# Fitting a nanobody to RuvC

The starting design is a 121-residue nanobody that sits across a helix and the neighbouring strands of RuvC, a bacterial enzyme that cuts Holliday junctions in DNA. All structures and binding effects here are computed, and none has been checked by experiment.

Target sequence: MIVLGIDPGLATVGYGVVSCDEKTRLQLIDYGTILTEAREQFPIRLKQISHGITQLIEMYSPDCVAFEELFFNKNVKTAINVAQARGAALVAASEKTEELYEYTPLQIKQAVVGYGRADKNQVQIMVKTLLSLKEIPKPDDAADAVAVAICHAHSAHTAGILNTKIK

Starting nanobody, numbered sequentially rather than by an antibody scheme: DVQLVESGGGLVQAGGSLRLSCAASGFTFSDYSVYWGRQAPGKGREWVSGISEKGDENAYASSVKGRFTISRDNAKNTLYLQMNNLKPEDTALYYCARKTSDDEPPLYIYWGQGTQVTVSS

The predicted pose of the binder on its target:
Amino acid sequence: MIVLGIDPGLATVGYGVVSCDEKTRLQLIDYGTILTEAREQFPIRLKQISHGITQLIEMYSPDCVAFEELFFNKNVKTAINVAQARGAALVAASEKTEELYEYTPLQIKQAVVGYGRADKNQVQIMVKTLLSLKEIPKPDDAADAVAVAICHAHSAHTAGILNTKIK
Amino acid sequence: DVQLVESGGGLVQAGGSLRLSCAASGFTFSDYSVYWGRQAPGKGREWVSGISEKGDENAYASSVKGRFTISRDNAKNTLYLQMNNLKPEDTALYYCARKTSDDEPPLYIYWGQGTQVTVSS
């Protein structure tokens, strides 16, 4: 099973590609970011995100795409922009597959660290450990997206107790 | 311009072997992870294998693990795929790919045109 994990954002969309075999062994396939520049027109930035997601799905043929759920924050303008960027990514992914899933930060922390109140550093350290990496993936957005992919791989293996498929 | 040119495809009987090559030009090959993919007739693209910049990390699709070996020669700007114990279901157009780096927005994937592998039973 190949999982594409997505950490949504406007300037930076993190992605991580992880495989999980029937023995629950995890393998890191790839990670990185889709970058858009603030000086670009907003609709063009959304097109770049959509195209980037399409390219990743064409390259890795993932069985599942897993998104981090948006967490509410007090900056309304930033939240709206990130939601629109996430929407562009979702539309692009939905053109290729119905296997779309989402996870809250709490769910990701619980699945990766075993503790829902884990901080970001603890999550990143556990990503490195679970994938037997030499270093924590950089940038943080890519590491976060890898964590989303691991979360889905663990959740799918435990028979979907979280009911996380996007409806 | 970025160019990826595959060679080494052909017709082979089941159980046989082939070695594919991908000649890279137009970029600093040693700075990029590179990948093999394939597309069987009437099917979508399938990721096959990837290898890190230095060649010290690699990964394989479950369908080819243990049969295929990815390698690279950075001095020759060439990516390789050694394919052993070939099966009819390995019949496909095989292509190499490279994506843009994190400092090259927007994200884009450069594909080769591919080399045909046909495995007869």
């Amino acid at each position: 099973m190949i999982v594409l994990g997505i950490d949504p954002g406007l300037a930076t969309v993190g992605y991580g590609v992880v495989s999980c075999d029937e023995k629950t062994r995890l393998q890191l396939i790839d990670y990185g970011t889709i970058l858009t520049e603030a000086r670009e027109q907003f609709p063009i930035r959304l097109k770049q995100i959509s195209h980037g997601i399409t390219q990743l799905i064409e390259m890795y043929s993932p069985d599942c795409v897993a998104f981090e759920e948006l967490f509410f924050n007090k900056n309304v303008k930033t939240a709206i922009n990130v939601a629109q960027a996430r929407g562009a990514a979702l539309v692009a992914a939905s053109e290729k597959t119905e296997e779309l899933y989402e996870y809250t930060p709490l769910q990701i922390k619980q699945a990766v660290v075993g503790y829902g109140r884990a901080d970001k550093n603890q999550v990143q350290i556990m990503v490195k450990t679970l994938l037997s990496l030499k270093e924590i993936p950089k940038p943080d957005d890519a590491a976060d997206a890898v964590a989303v992919a691991i979360c889905h791989a663990h959740s799918a293996h435990t028979a979907g107790i979280l009911n996380t498929k996007i409806k | 311009d970025v160019q990826l040119v595959e060679s080494g495809g052909g017709l082979v009987q089941a159980g046989g072997s082939l070695r594919l090559s991908c000649a890279a030009s137009g970029f600093t090959f040693s700075d990029y992870s590179v990948y093999w993919g394939r597309q069987a007739p009437g099917k979508g693209r399938e990721w096959v294998s990837g290898i890190s910049e230095k060649g010290d990390e690699n990964a394989y699709a479950s369908s080819v693990k243990g049969r295929f070996t990815i390698s690279r020669d950075n001095a020759k700007n060439t990516l390789y795929l050694q394919m052993n114990n070939l099966k009819p279901e390995d019949t496909a157009l095989y292509y190499c790919a490279r994506k843009t780096s994190d400092d090259e927005p927007p994200l884009y994937i450069y594909w080769g045109q591919g080399t045909q592998v046909t495995v007869s039973s």

The binder's CDR3 loop places Lys99 beside target Asp30, Leu107 between strands and helix, and Ile109 along the helix. Binder Tyr35 and the framework residues Trp47 and Trp111 gather around the helix's end, at target Met59 and Tyr60, while CDR2 reaches target Gln27 and Lys134.

## 1. K99S

Binder Lys99 forms a salt bridge with target Asp30 and both hydrogen-bonds to and rests against Tyr15. What happens with a short, neutral serine here?

Prediction: The modelled interaction gets far weaker, and no reliable binding arrangement emerges. Serine lacks both the charge and the reach of lysine, so it probably cannot engage either partner.

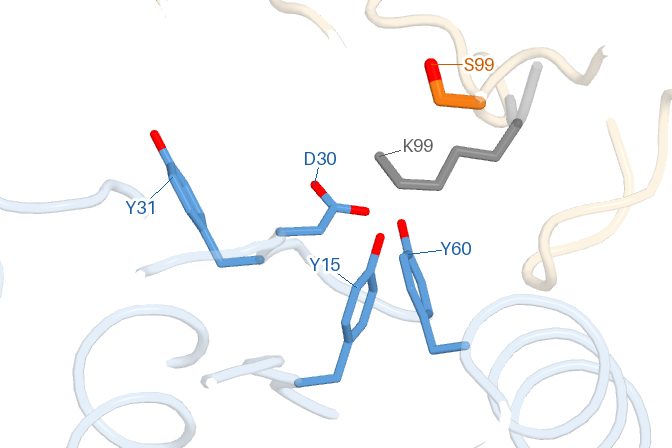
K99S overlaid on the earlier pose, with the old side chain gray, the new one orange, and target Tyr15, Asp30, Tyr31 and Tyr60 blue. Only one of the repeated predictions is pictured each time, with dashes for its possible hydrogen bonds; only those that persist from model to model count as bonds in the text.

## 2. A59L

In CDR2, Ala59 lies against target Gln27. How does a larger hydrophobic side chain fare?

Prediction: Predicted affinity is about the same, so the replacement is dropped. Leucine also reaches target Ile29, but the binder loses Tyr35's hydrogen bond to Asp30, Asp56's salt bridge to Lys134 and Lys99's packing against Tyr15. Gain and losses may cancel.

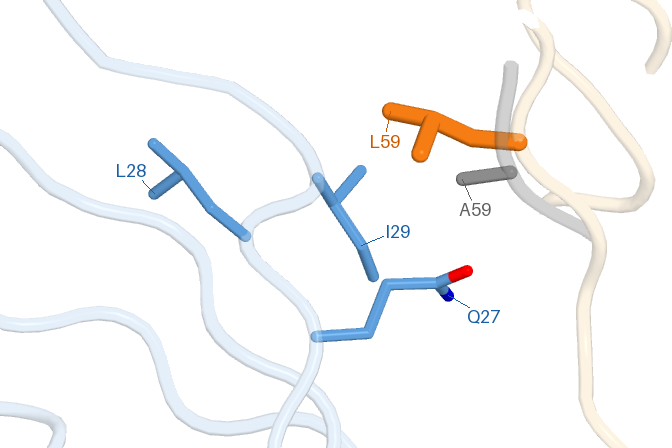
A59L beside target Gln27, Leu28 and Ile29.

## 3. L107I

Binder Leu107 nestles among target Tyr15, Ile34, Gly52 and Leu56. Does it matter where its side chain branches?

Prediction: Modelled binding hardly changes, and leucine stays. Isoleucine trades Tyr15 for target Gln55 and adds a backbone hydrogen bond to His51. Binder Lys99 gains contact with target Met59, while Pro106 leaves Gln48. This largely nonpolar patch seems to accept either shape.

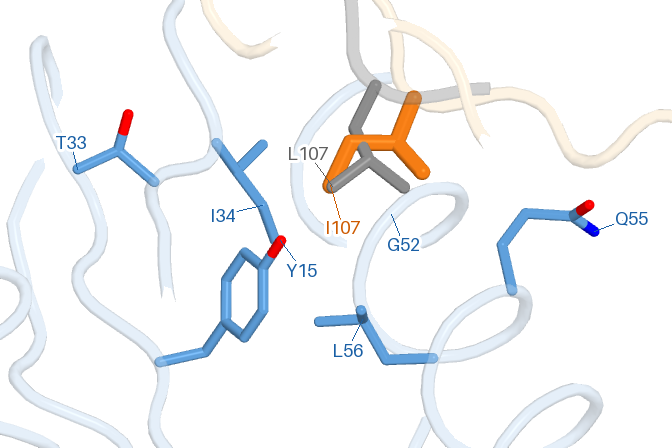
L107I among target Tyr15, Ile34, Gly52, Gln55 and Leu56.

## 4. E57D/L107F

Glu57 in CDR2 only grazes target Lys134, while binder Leu107 occupies the nonpolar patch. What follows from shortening the acid and making the leucine aromatic?

Prediction: This candidate is predicted to bind about as tightly as the working design, which stands. Asp57 has no lasting contact, Phe107 keeps leucine's partners, and binder Pro105 now meets target Glu37. The patch apparently has room for a ring.

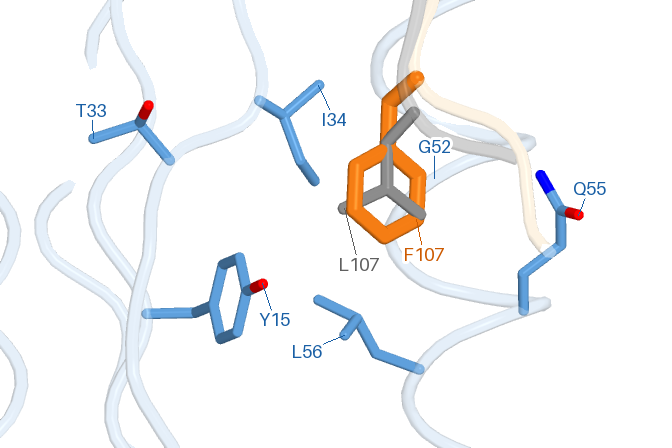
L107F among target Tyr15, Ile34, Gly52 and Leu56.

## 5. D102I/L107F

Asp102 in CDR3 skims target Gly32, Thr33, Leu35, Lys138 and Pro139. What if it becomes isoleucine while phenylalanine takes Leu107's place in the patch?

Prediction: Expected affinity stays level, and neither replacement is kept. Ile102 settles against target Tyr31, Gly32 and Pro139, Phe107 retains the patch, and Pro105 meets Glu37. The binder's Asp56 salt bridge and Pro106 contact with Gln48 disappear, perhaps offsetting the added packing.

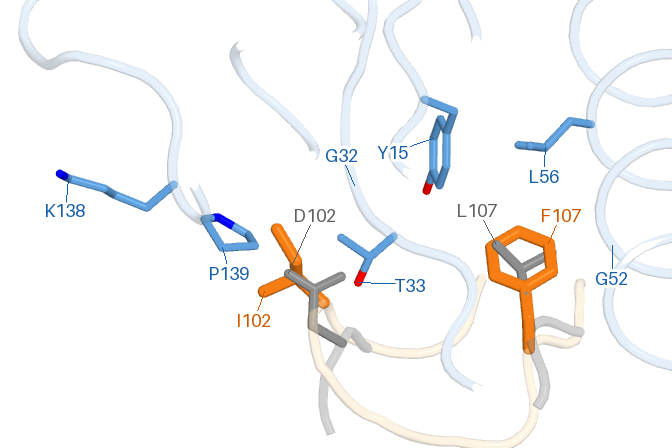
D102I/L107F with target Tyr15, Gly32, Gly52, Leu56 and Pro139.

## 6. E57D/D102S

Binder Glu57 and Asp102 make only glancing contacts, near target Lys134 and Thr33 respectively. How do smaller polar residues compare?

Prediction: The modelled interaction is essentially unchanged, so the working design remains. Ser102 makes a backbone hydrogen bond to Thr33, Asp57 finds no steady partner, and binder Pro105 touches target Glu37. A peripheral hydrogen bond may do little more than replace one to water.

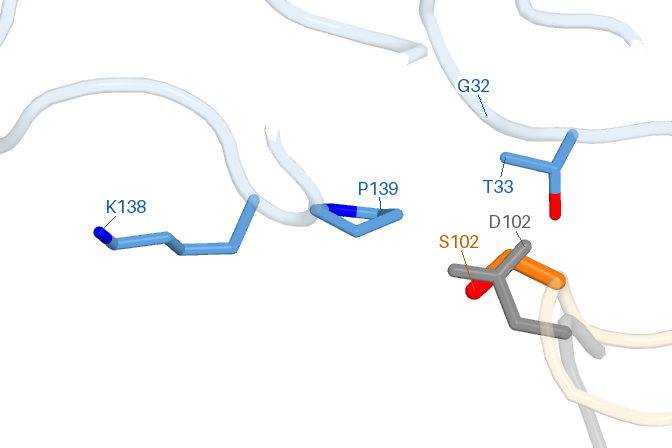
D102S near target Gly32, Thr33, Lys138 and Pro139.

## 7. D102P/I109V

Ile109 in CDR3 rests on target Gln55 and Met59, and Asp102 brushes the strand around Thr33. What comes of valine at 109 with a rigid proline at 102?

Prediction: Predicted binding is much the same, and the pair is set aside. Val109 keeps both partners and adds a backbone hydrogen bond to Gln55, while Pro102 merely grazes Leu35. Binder Lys99 and Pro105 gain target Met59 and Glu37 respectively. The contacts do not explain why these additions bring no benefit.

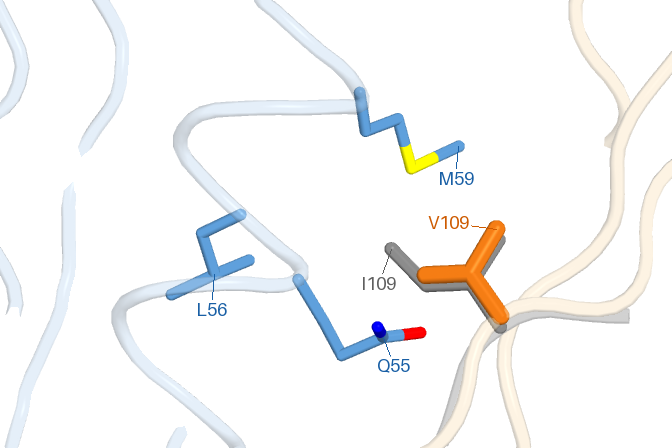
I109V beside target Gln55, Leu56 and Met59.

## 8. A59T/K99G

Binder Ala59 touches target Gln27, and Lys99 engages Tyr15 and Asp30. What happens with threonine at the first site and glycine at the second?

Prediction: The pair is expected to reduce affinity greatly, and the binder cannot be placed with confidence. Losing lysine is the likelier cause, given K99S, although threonine's effect is not isolated.

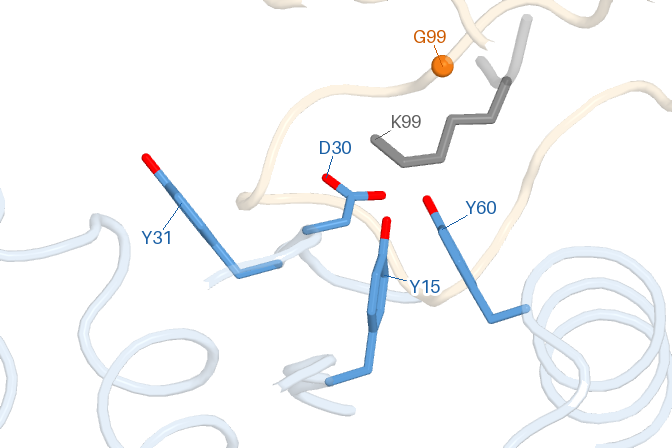
K99G overlaid on the earlier pose, near target Tyr15 and Asp30.

## 9. Y108L

Tyr108 in CDR3 scarcely reaches target Gln55. Does exchanging its ring for leucine matter?

Prediction: Computed affinity holds steady, and tyrosine stays. Leu108 is just as loosely engaged, though binder Asp102 now rests on target Gly32. Position 108 probably contributes little directly.

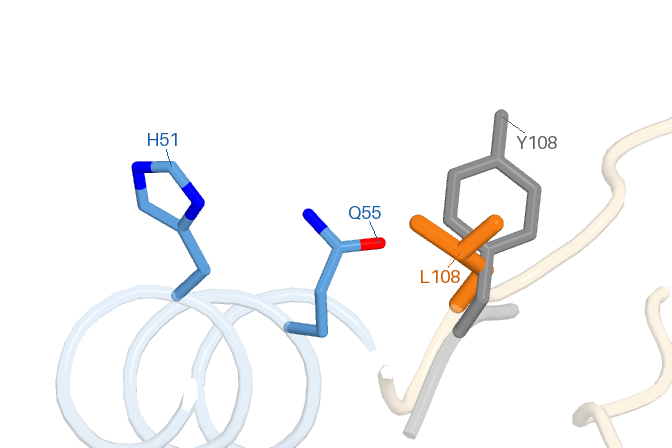
Y108L near target His51 and Gln55.

## 10. Y35W

Tyr35 in CDR1 hydrogen-bonds to target Asp30 and leans on Met59 and Tyr60. What does a larger ring do?

Prediction: Little changes in predicted binding, so the candidate is not adopted. Trp35 keeps the packing and hydrogen-bonds to target Tyr60 instead of Asp30, plausibly an even exchange.

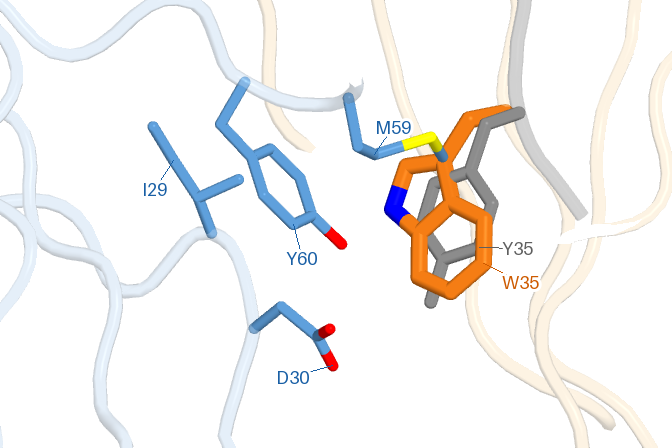
Y35W with target Ile29, Asp30, Met59 and Tyr60.

## 11. L107A

Binder Leu107 spans target Tyr15 and Ile34 on the strands and Gly52 and Leu56 on the helix. How does alanine fare there?

Prediction: The candidate is predicted to bind far more weakly, with no dependable pose. A methyl group is probably too small for the space that leucine, isoleucine and phenylalanine can fill.

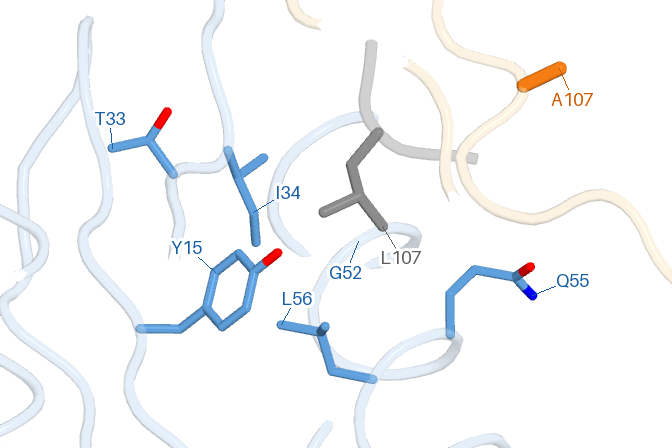
L107A overlaid on the earlier pose, among target Tyr15, Ile34, Gly52 and Leu56.

## 12. P106S/L107T

Binder Pro106 lies on target Gln48, next to Leu107 in its patch. What if both become small residues bearing hydroxyls?

Prediction: Predicted affinity is much lower, and the complex's geometry becomes uncertain. Threonine may be too small and polar for the patch, and serine may loosen the loop, but their effects cannot be separated.

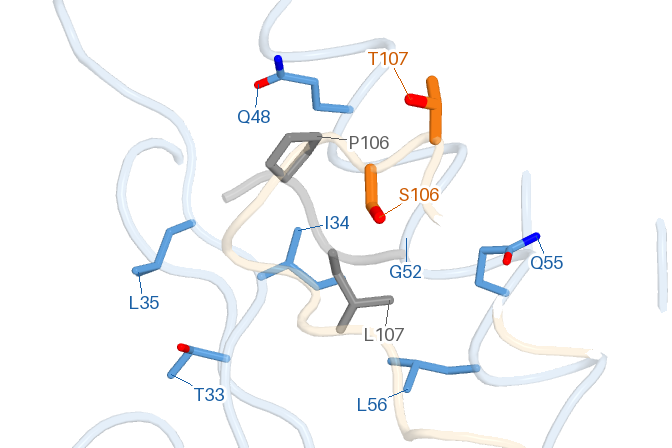
P106S/L107T overlaid on the earlier pose, with target Ile34, Gln48, Gly52 and Leu56.

## 13. K99V

Binder Lys99 offers packing to target Tyr15 as well as charge to Asp30. What does a purely hydrophobic valine do?

Prediction: Predicted binding is far weaker, and no trustworthy placement is found. As with serine and glycine, the likely problem is a side chain that is both short and uncharged.

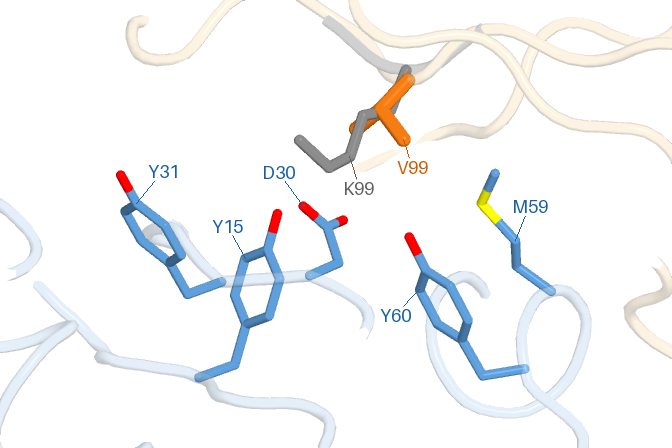
K99V overlaid on the earlier pose, near target Tyr15, Asp30 and Met59.

## 14. T100S/I109V

Thr100 in CDR3 has no steady target contact, while Ile109 lies on target Gln55 and Met59. What follows from trimming a methyl group from each?

Prediction: The modelled interaction gets stronger, and this becomes the working design. Ser100 still has no steady partner, while Val109 keeps its packing and adds a backbone hydrogen bond to Gln55. Binder Lys99 gains Met59, and Pro105 gains Glu37. Candidate 7 made the same gains without benefit, so contacts alone do not explain this. The pair may seat the loop more comfortably, but neither replacement can take sole credit.

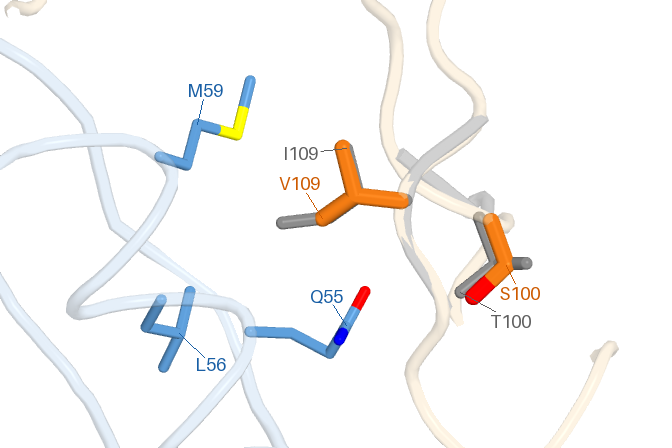
T100S/I109V with target Gln55, Leu56 and Met59.

## 15. P105F/L107I

In the working design, Pro105 touches target Leu35 and Glu37, and Leu107 touches Ile34, Gly52 and Leu56. How do phenylalanine and isoleucine compare?

Prediction: Together they are expected to reduce affinity, and both are dropped. Ile107 keeps the same partners, Phe105 adds target Thr36, and binder Pro106 gains His51, so the contacts reveal no cause. Since L107I was neutral in the starting design, losing proline's rigidity is a possible explanation.

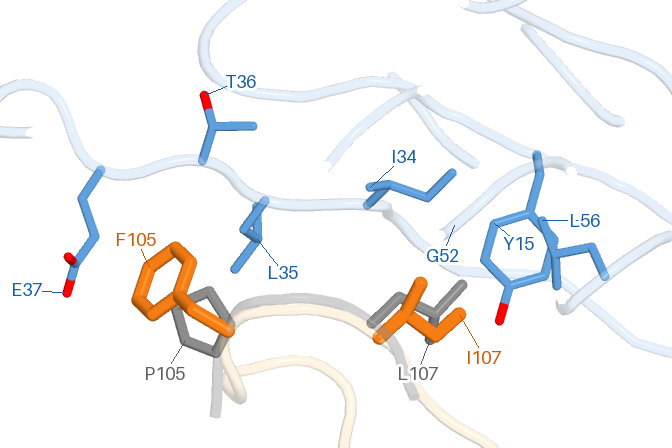
P105F/L107I with target Ile34, Leu35, Thr36, Glu37 and Leu56.

## 16. Y35K/K99N

Binder Tyr35 now rests on target Asp30, Met59 and Tyr60, hydrogen-bonding to Asp30 and Tyr60. Lys99 bonds to Asp30 and Tyr15 and also touches Leu56 and Met59. What if the lysine moves to position 35, leaving asparagine at 99?

Prediction: This candidate is predicted to bind much more weakly and has no well-defined pose. Lys35 apparently cannot stand in for Lys99, though either replacement could contribute to the loss.

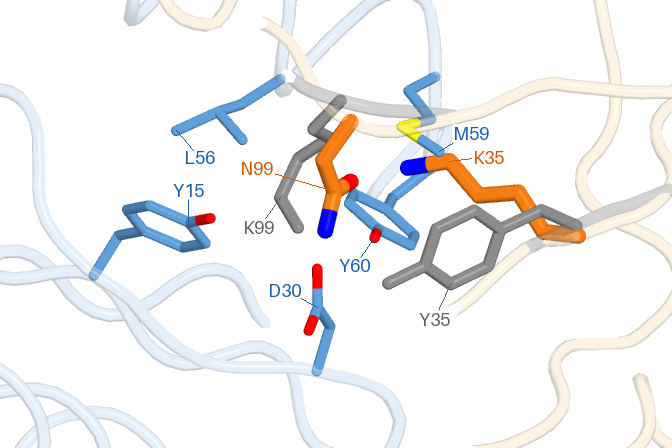
Y35K/K99N overlaid on the earlier pose, with target Tyr15, Asp30, Met59 and Tyr60.

## 17. Y108T

Binder Tyr108 still only brushes target Gln55. What does a small polar residue do here?

Prediction: Predicted affinity barely moves, leaving the working design in place. Thr108 skims target His51 and Gln55, which again suggests a tolerant position at the rim.

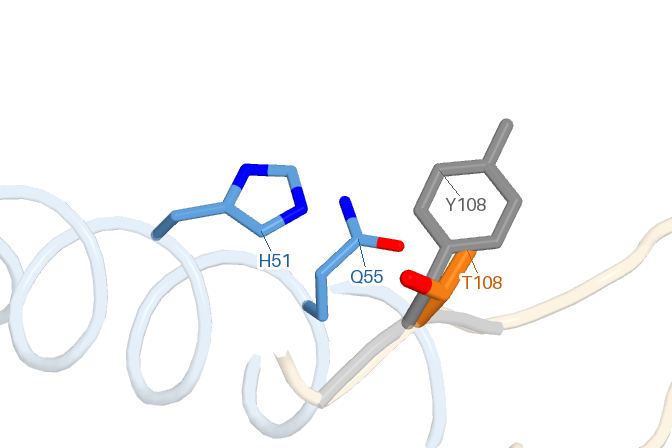
Y108T near target His51 and Gln55.

## 18. Y35M

Binder Tyr35 lies against target Asp30, Met59 and Tyr60, with hydrogen bonds to Asp30 and Tyr60. How does a flexible, nonpolar methionine compare?

Prediction: Predicted binding is stronger, and the replacement is carried forward. Met35 keeps only the contact with Met59, so the gain is not evident from the contacts. A pliable chain may fit the helix with less strain than tyrosine or tryptophan, or crowd the salt bridge at Asp30 less.

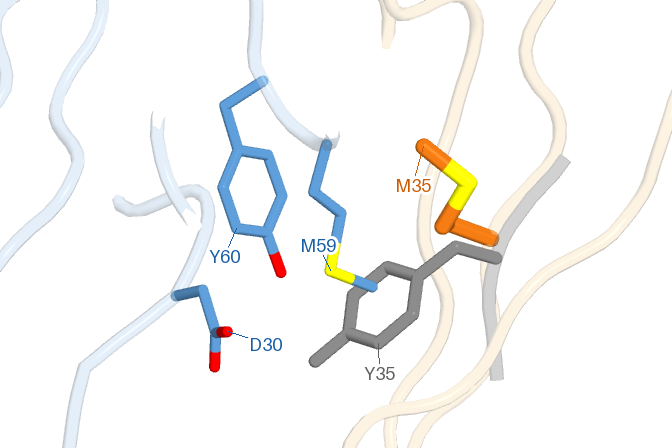
Y35M beside target Asp30, Met59 and Tyr60.

## The resulting design

The best design overall carries Y35M/T100S/I109V. It is predicted to bind far more tightly than the start, and its interface is modelled with confidence.

Final sequence: DVQLVESGGGLVQAGGSLRLSCAASGFTFSDYSVMWGRQAPGKGREWVSGISEKGDENAYASSVKGRFTISRDNAKNTLYLQMNNLKPEDTALYYCARKSSDDEPPLYVYWGQGTQVTVSS

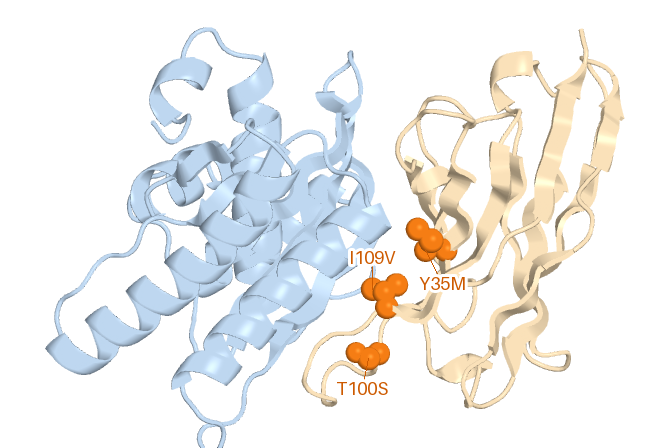
The whole final complex, with the target pale blue, the binder pale orange and the Y35M/T100S/I109V side chains as orange spheres.

## What RuvC wants from a binder

The predictions favor two anchors in CDR3. Position 99 calls for lysine, long and positive enough to meet target Asp30 and Tyr15. Position 107 calls for a sizeable hydrophobic side chain against target Ile34, Gly52 and Leu56, with leucine, isoleucine and phenylalanine all accommodated.

Around target Gln55 and Met59, the predictions favor binder Met35, and Val109 together with Ser100. Binder Arg45, Trp47 and Trp111 flank the helix's end, and Asp56 pairs with target Lys134, although these four were never varied. Binder positions 57, 59, 102 and 108 appear tolerant.

The models argue against short, uncharged residues at 99, small ones at 107 and, less certainly, replacing the prolines at 105 and 106. They also caution against choosing a replacement merely because it adds contacts, since extra contacts often leave predicted affinity no higher.